# Binding a mixed surface on adenosylcobinamide kinase

The site on adenosylcobinamide kinase poses a chemical problem: exposed nonpolar side chains lie among charged and amide groups. A binder must cover the former while replacing any hydrogen bonds to water that it takes from the latter. All structures and binding effects here are predicted, not measured.

Target sequence: MLVFVTGGVRSGKSAAAEAFVQKLMTNRAVYLATSRVTDHEMQERISLHQQQRNDSNLSWSTLEVPKDLSGIYSSIQETDVILLDCATNWLANELFTKEEKWQSHLKANELFNKMVGVIHQLNERCQHLIIVSNELFEESVLKGPTFTYMKLLGQIHQEIVNQADLAICVEAGISCYYKGDETAWQ

Starting binder, 92 residues: MEVNKYGLLFYARQWFRLLQSESSFEHPEYLELVTEALRQLIAHGFLKDPEVEELIEEVVKNFKEGNKEGFIKARDRLQERLEKNGIKVYPQ

Structure prediction before any mutation:
């Protein structure tokens, strides 16, 4: 099952996505971190997953994969529940260097097809895929040419929703279904 | 490839939410993407309201003429009309 979870910064979207993982996982969850592990917010999530493992005897595996996610296909098991956190950072990492320099040699349609192809492969190789992303707001973290980034992210979101069984927006800790409903997973 | 209603609605609503900002009159790109997405919804039969097309044209006209008050009024009327058509722009 493919689940898409969006929201603004501090909306509760990560907690909602993790609730899906806990409900759906039978053996192993895989946390695909597109931010570096040294990121404070990312470290807090990883610490939470370690605590959950200790409390519930369910295993979490963490993979730090900022970009070029095709390299991890061989690490995925058919029974995995994958949490990709997040598509916003993933796109930023594909478009910009570590020095925040725009990679103008990359064509938007080629990058779109690459990322959509990765999403398709991840979804086929695991049992459930949960993708977290940010809403397009003025408070969104954006780097370099803002219009190209926003347009690409919107197109990627559109395609994720096209493929998804569930699409959810979280605001103030409240989940609203844009596609599907609670009966699909409860 | 079939156009998915939910994906196109999701795409359009993100830009429409940005169009509601105080600075949106300074951002022709927001209006361009919103109008493109709404016109695709009409073309695919997901939106069947002649007033929506007229309101889109009114929003664009007021934007191009530099009429901020007219732009805001037309934009707000467009939002009301979309909601009457059952188009979920905001999560509720």
């Amino acid at each position: 099952m493919l689940v898409f979870v969006t929201g603004g910064v501090r909306s509760g979207k990560s907690a909602a996505a993790e609730a899906f993982v806990q409900k759906l996982m039978t053996n192993r969850a895989v946390y695909l971190a597109t931010s570096r592990v040294t990121d404070h917010e990312m470290q807090e999530r990883i610490s939470l997953h370690q605590q959950q493992r200790n409390d519930s005897n369910l295993s979490w595996s963490t993979l730090e994969v900022p970009k070029d996610l095709s390299g991890i296909y061989s690490s995925i098991q058919e029974t995995d529940v994958i949490l990709l956190d997040c598509a916003t950072n993933w796109l930023a990492n594909e478009l910009f260097t570590k020095e925040e320099k725009w990679q103008s040699h990359l064509k938007a349609n080629e990058l779109f097809n690459k990322m959509v192809g990765v999403i398709h492969q991840l979804n086929e190789r695991c049992q459930h895929l949960i993708i977290v992303s940010n809403e397009l707001f003025e408070e969104s973290v954006l780097k370099g040419p803002t219009f190209t980034y926003m347009k690409l992210l919107g197109q990627i979101h559109q395609e994720i929703v096209n493929q998804a069984d569930l699409a959810i927006c979280v605001e103030a800790g409240i989940s609203c279904y844009y596609k599907g409903d609670e009966t699909a997973w409860q | 490839m079939e156009v998915n209603k939910y994906g196109l609605l999701f795409y359009a609503r993100q830009w429409f939410r940005l169009l509601q900002s105080e600075s949106s009159f300074e951002h022709p790109e927001y209006l361009e993407l919103v109008t493109e997405a709404l016109r695709q919804l009409i073309a695919h039969g997901f939106l069947k309201d002649p007033e929506v097309e007229e309101l889109i044209e009114e929003v664009v006209k007021n934007f191009k003429e530099g009429n901020k008050e007219g732009f805001i009024k037309a934009r707000d009327r467009l939002q009301e009309r979309l909601e009457k058509n059952g188009i979920k722009v905001y999560p509720q």

Substitutions are always in the binder. The target's F4 and T6, and all residues numbered above 100, belong to the kinase.

## The first helix and its flanks

The first candidate carries Y6N and E29M. Put simply, it is predicted to stick less tightly than the starting design. Position 6, in the first helix, still meets K179, and position 29, in the third, still meets F147. Elsewhere, E36 gains a salt bridge to K151, but R13 loses its polar bonds to E135 and Y178, and R17 leaves F137. These indirect losses may explain the decline.

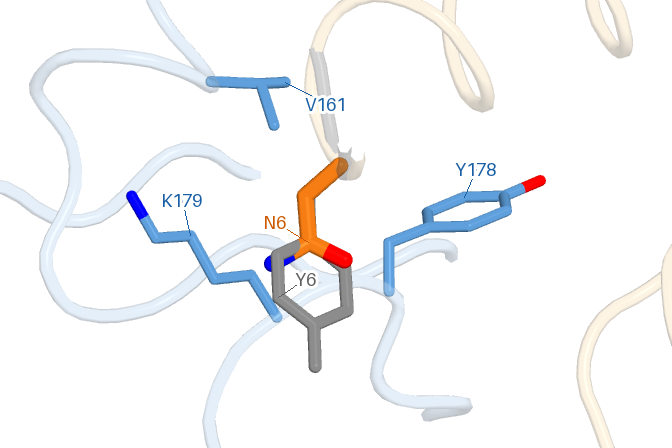
Y6N near target V161, Y178 and K179, with the old side chain gray, the new one orange and target residues blue. Each close-up shows one of several predicted models, with close polar atoms joined by dashes; a bond that most other predictions lack is treated as absent in the text.

When Y6Q, G7M, R17Y and P91Y are introduced into the starting design, predicted binding is greatly weakened. No reliable placement emerges, so the new contacts are unknown. Methionine may crowd Q158, V161 and N162, which G7 only grazes, and tyrosine cannot reproduce R17's salt bridges to E135 and E171.

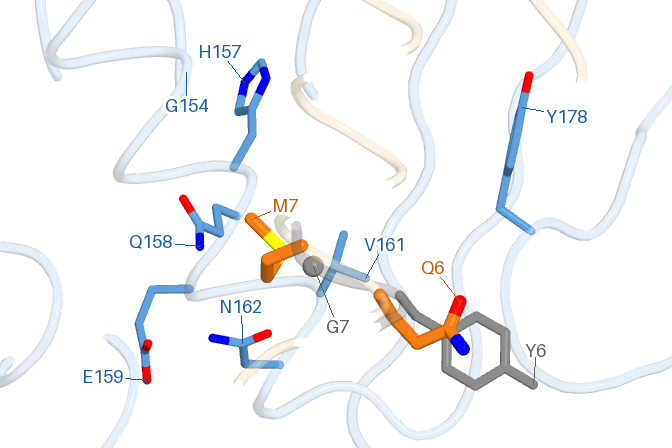
G7M and Y6Q, overlaid on the earlier pose, near target Q158, V161 and N162.

The N4D, R13K, S23N and K88R variant is thought to be less able to bind. D4 gains a salt bridge to K179. However, K13 rests against Y178 without arginine's bonds to Y178 and E135, and R88, in the tail, loses lysine's contact with Y178. The losses may outweigh the new charge pair.

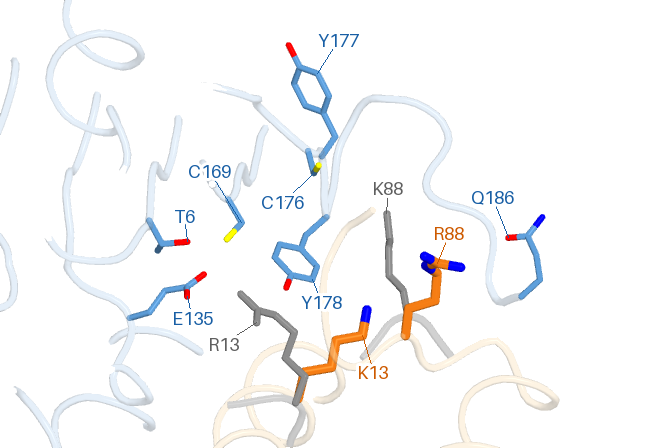
R13K and K88R near target E135, Y177 and Y178.

F10R with L18F, both in the first helix, seems to hurt predicted binding badly. The complex cannot be modelled with confidence. F10 normally nestles among the target's F4, H157, V161 and Y178, where burying a charge would probably be costly. Phenylalanine might also overfill L18's place beside L136, F137 and M150.

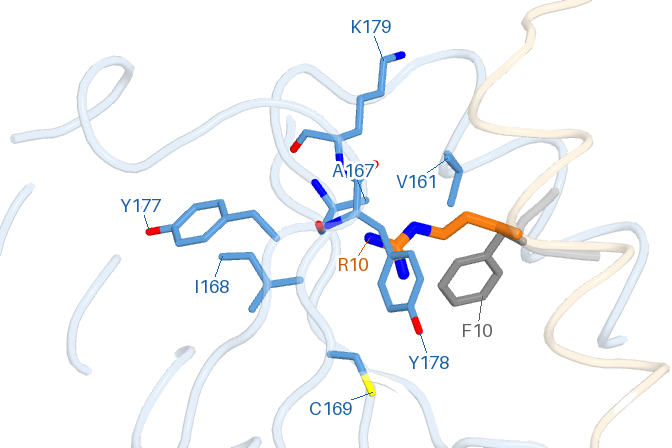
F10R, overlaid on the earlier pose, near target V161, Y178 and K179.

## The middle of the helix and the amino terminus

Once Q14E and V34L are made, the binder is expected to grip more tightly than the starting design. E14 keeps glutamine's hydrogen bond to H157 and adds one to the L136 backbone, plausibly because a carboxylate readily accepts from a backbone NH. L34 has no lasting target contact, though an internal effect is possible. This becomes the best design so far.

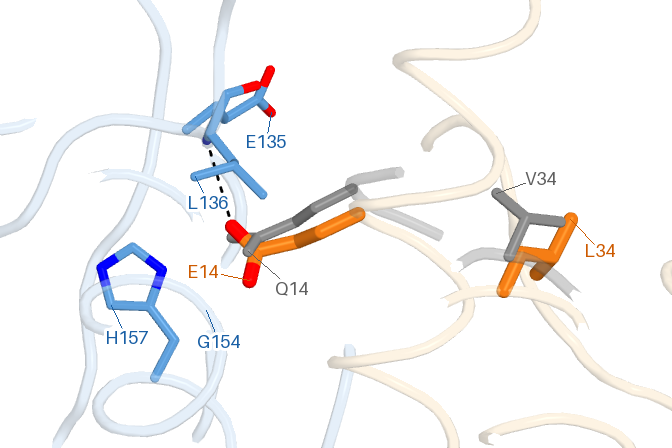
Q14E and V34L, with target E135, L136 and H157.

In comparison to that design, the candidate carrying M1S, V3L and S23Q shows essentially no change in predicted affinity. Neither S1 nor L3 settles on the target, and Q23 gives up serine's hydrogen bond to E138, apparently at little cost. It is not kept.

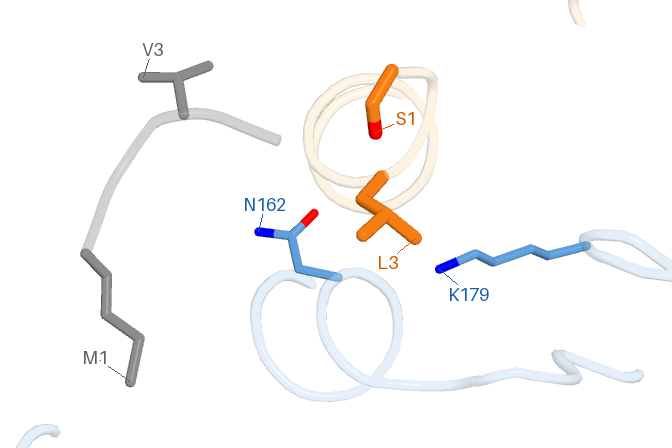
M1S and V3L near target N162 and K179, with the old binder overlaid on the new pose.

Put simply, R17K with E29L makes the modelled binder stick far less tightly. L29 still touches F147. K17 pairs with E135 but loses E171, perhaps because lysine lacks arginine's broad charged head. E14's bond to the L136 backbone and L18's contact with L136 also disappear, suggesting a wider disturbance.

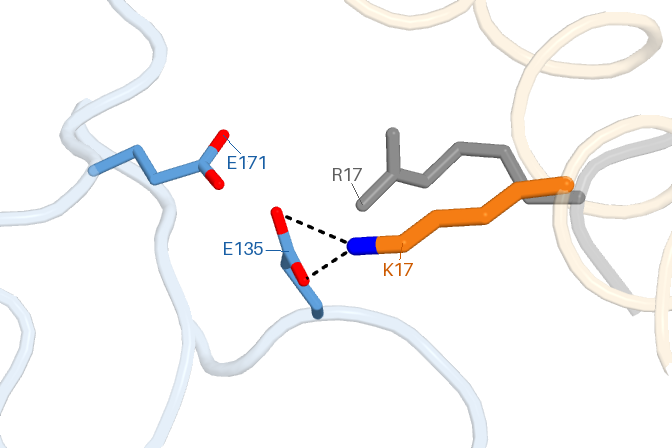
R17K near target E135 and E171.

When M1S, V3L, L9F and S21L are introduced into the best design so far, predicted binding is improved. Loop residues L3 and L21 only brush N162 and L142, respectively, while F9 loses a backbone hydrogen bond to Y178. R13 and R17 now lean on F137, although R17 loses its E135 salt bridge. Since M1S and V3L appeared in a neutral candidate, L9F or S21L may matter more, but the contacts give no clear explanation. All four carry forward.

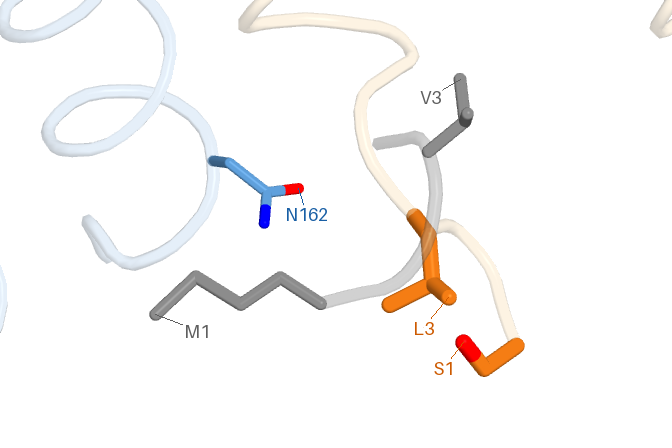
M1S and V3L near target N162, with the old binder overlaid on the new pose.

The Y6P, G7A and L18V variant is thought to be better able to bind. P6 keeps the K179 contact and sits at the helix's beginning, where proline is often comfortable. A7's methyl group fits against Q158, V161 and N162, which glycine scarcely reached. V18 retains L136 and F137, exchanging M150 for S140. L3 and N4 also engage N162 more closely. A snugger fit may explain the gain, and all three substitutions are kept.

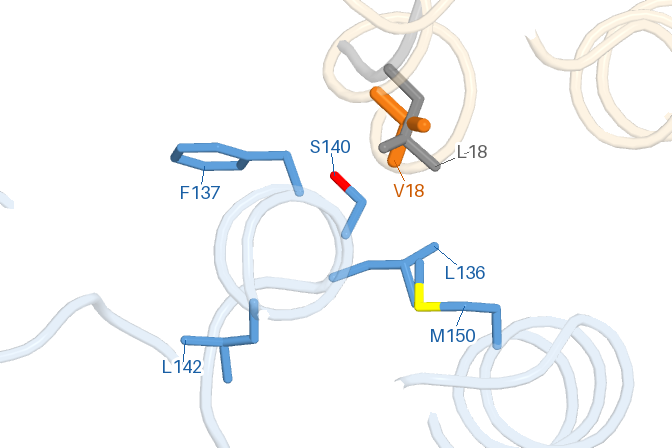
L18V near target L136, F137, S140 and M150.

## Contacts along the target's helices and strands

N4D, P6Y, E14Q and L33V together seem neutral for predicted binding. D4 trades some hydrogen bonding with N162 for a salt bridge to K179, which Y6 also touches. Q14 keeps H157, bonds to the backbone of G154 instead of L136, and removes a negative charge near E135. V33 retains F147 but loses K151. These exchanges may cancel, and none is adopted.

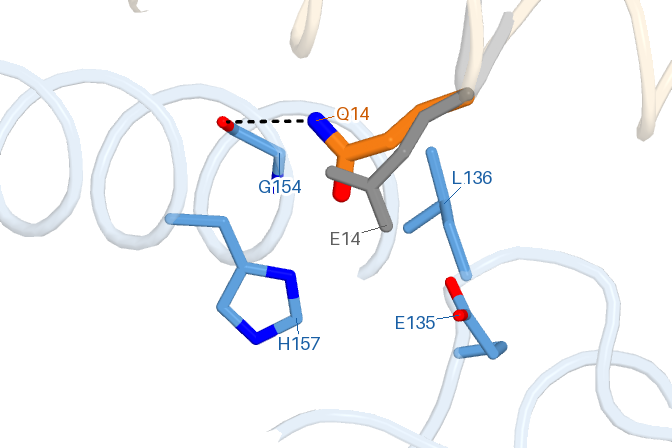
E14Q near target E135, L136, G154 and H157.

Once F10L, R17P and P91W are made, the binder is expected to grip much more loosely than the best design so far. L10 no longer reaches the target's F4, W91 keeps C176 but loses E171, and R13 leaves Y178. P17 still touches F137, but proline lacks a backbone NH and probably distorts the helix this far along it.

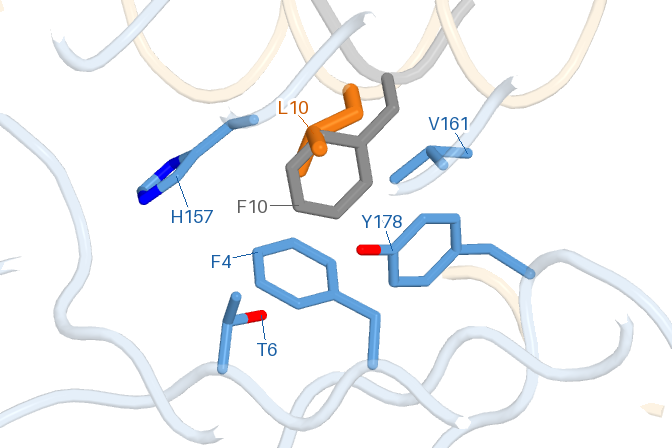
F10L near target F4, H157, V161 and Y178.

In comparison to the best design so far, the candidate carrying E2F, R13Y, R17I and P91I shows a large predicted loss of affinity. F2 preserves a backbone bond to N162, and I17 still meets F137. Y13, however, loses E135 and Y178, I91 leaves E171 and C176, and K88 loses its hydrogen bonds to Y177 and Y178. Detachment from the target's strands is a plausible cause.

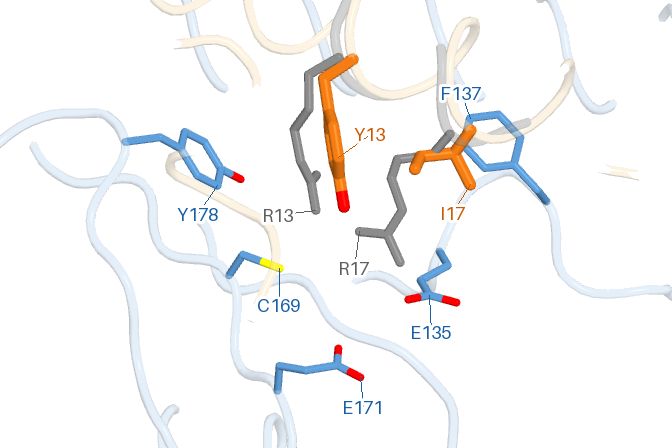
R13Y and R17I near target E135, F137, E171 and Y178.

Put simply, L3I, Y11S and R13K leave the binder predicted to stick about as before. I3 covers Q158 and N162 as leucine does. S11 gives up G154 but hydrogen-bonds to Q158. K13 again lies against Y178 without arginine's polar bonds, so those are either dispensable here or compensated. The candidate is set aside.

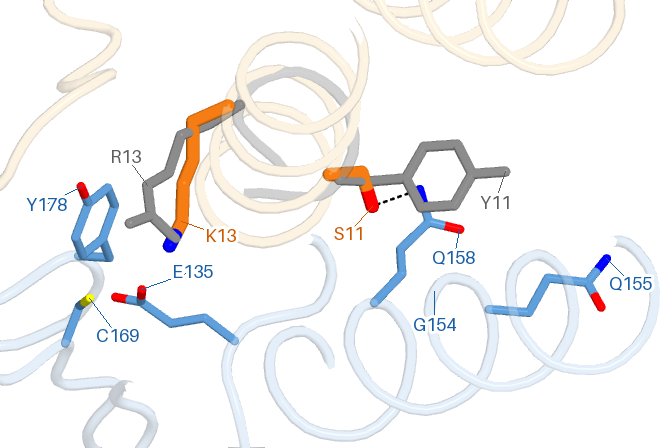
R13K and Y11S near target E135, G154, Q158 and Y178.

When E2D, L3F, N4S and R17Q are introduced, predicted binding is essentially unchanged. D2 loses a backbone bond to N162, F3 extends to E159, and S4 preserves some hydrogen bonding to N162. Q17 touches F137 as R17 now does, suggesting that a charge is not required there in this design. Nothing carries forward.

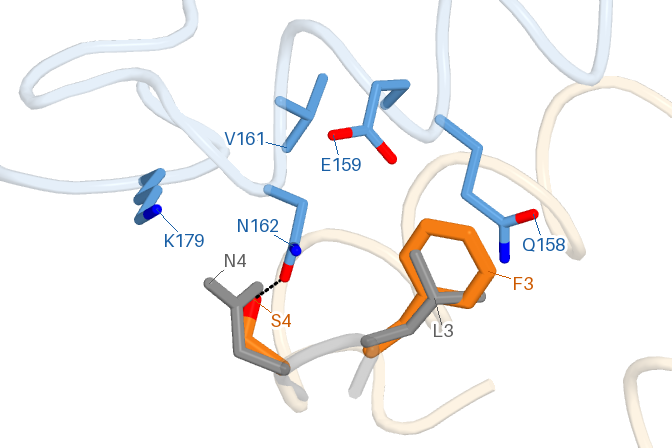
L3F and N4S near target Q158, E159 and N162.

The A7P and R17Q variant is thought to be far less able to bind. It has no dependable modelled position. Because R17Q was tolerated in the previous candidate, suspicion falls on A7P, whose ring could strain the helix or crowd Q158, V161 and N162.

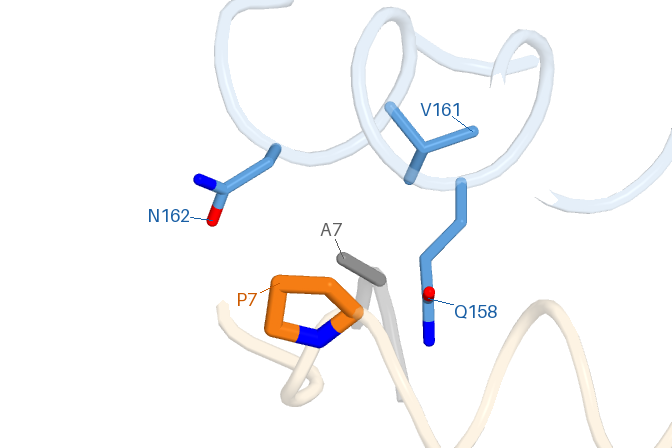
A7P, overlaid on the earlier pose, near target Q158, V161 and N162.

## The whole interface

The best design overall combines M1S, V3L, Y6P, G7A, L9F, Q14E, L18V, S21L and V34L. It is predicted to bind far better than the start, through a confidently modelled interface.

Final binder: SELNKPALFFYAREWFRVLQLESSFEHPEYLELLTEALRQLIAHGFLKDPEVEELIEEVVKNFKEGNKEGFIKARDRLQERLEKNGIKVYPQ

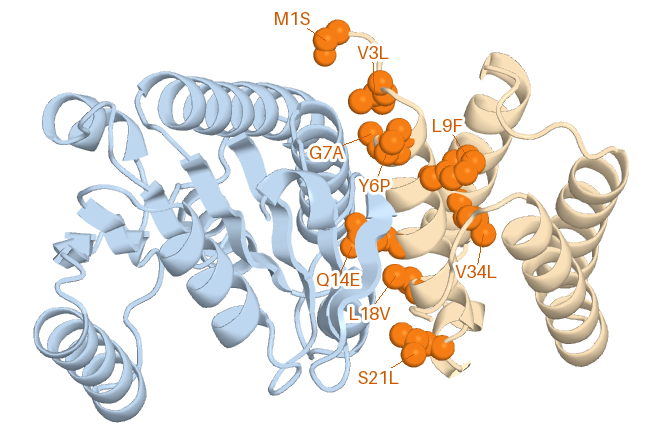
The final complex, with the target pale blue, the binder pale orange and substituted side chains as orange spheres.

The predictions favor a first helix that carries the interface: small alanine at 7 against V161, phenylalanine at 10 between the target's F4 and Y178, a hydrogen-bonding glutamate or glutamine at 14 for H157, and compact nonpolar valine at 18 against L136 and F137. Position 13 suits arginine, sometimes lysine, along Y178, while arginine or glutamine at 17 covers F137.

Around this core, the favored design hydrogen-bonds its amino-terminal loop to N162, covers M150 and F147 with W15, Y30 and L33, and rests K88 and P91 on the strands. Although these changes were only tried in combinations, the predictions argue against methionine or proline at 7, replacing F10 or P91, tyrosine at 13, and proline at 17.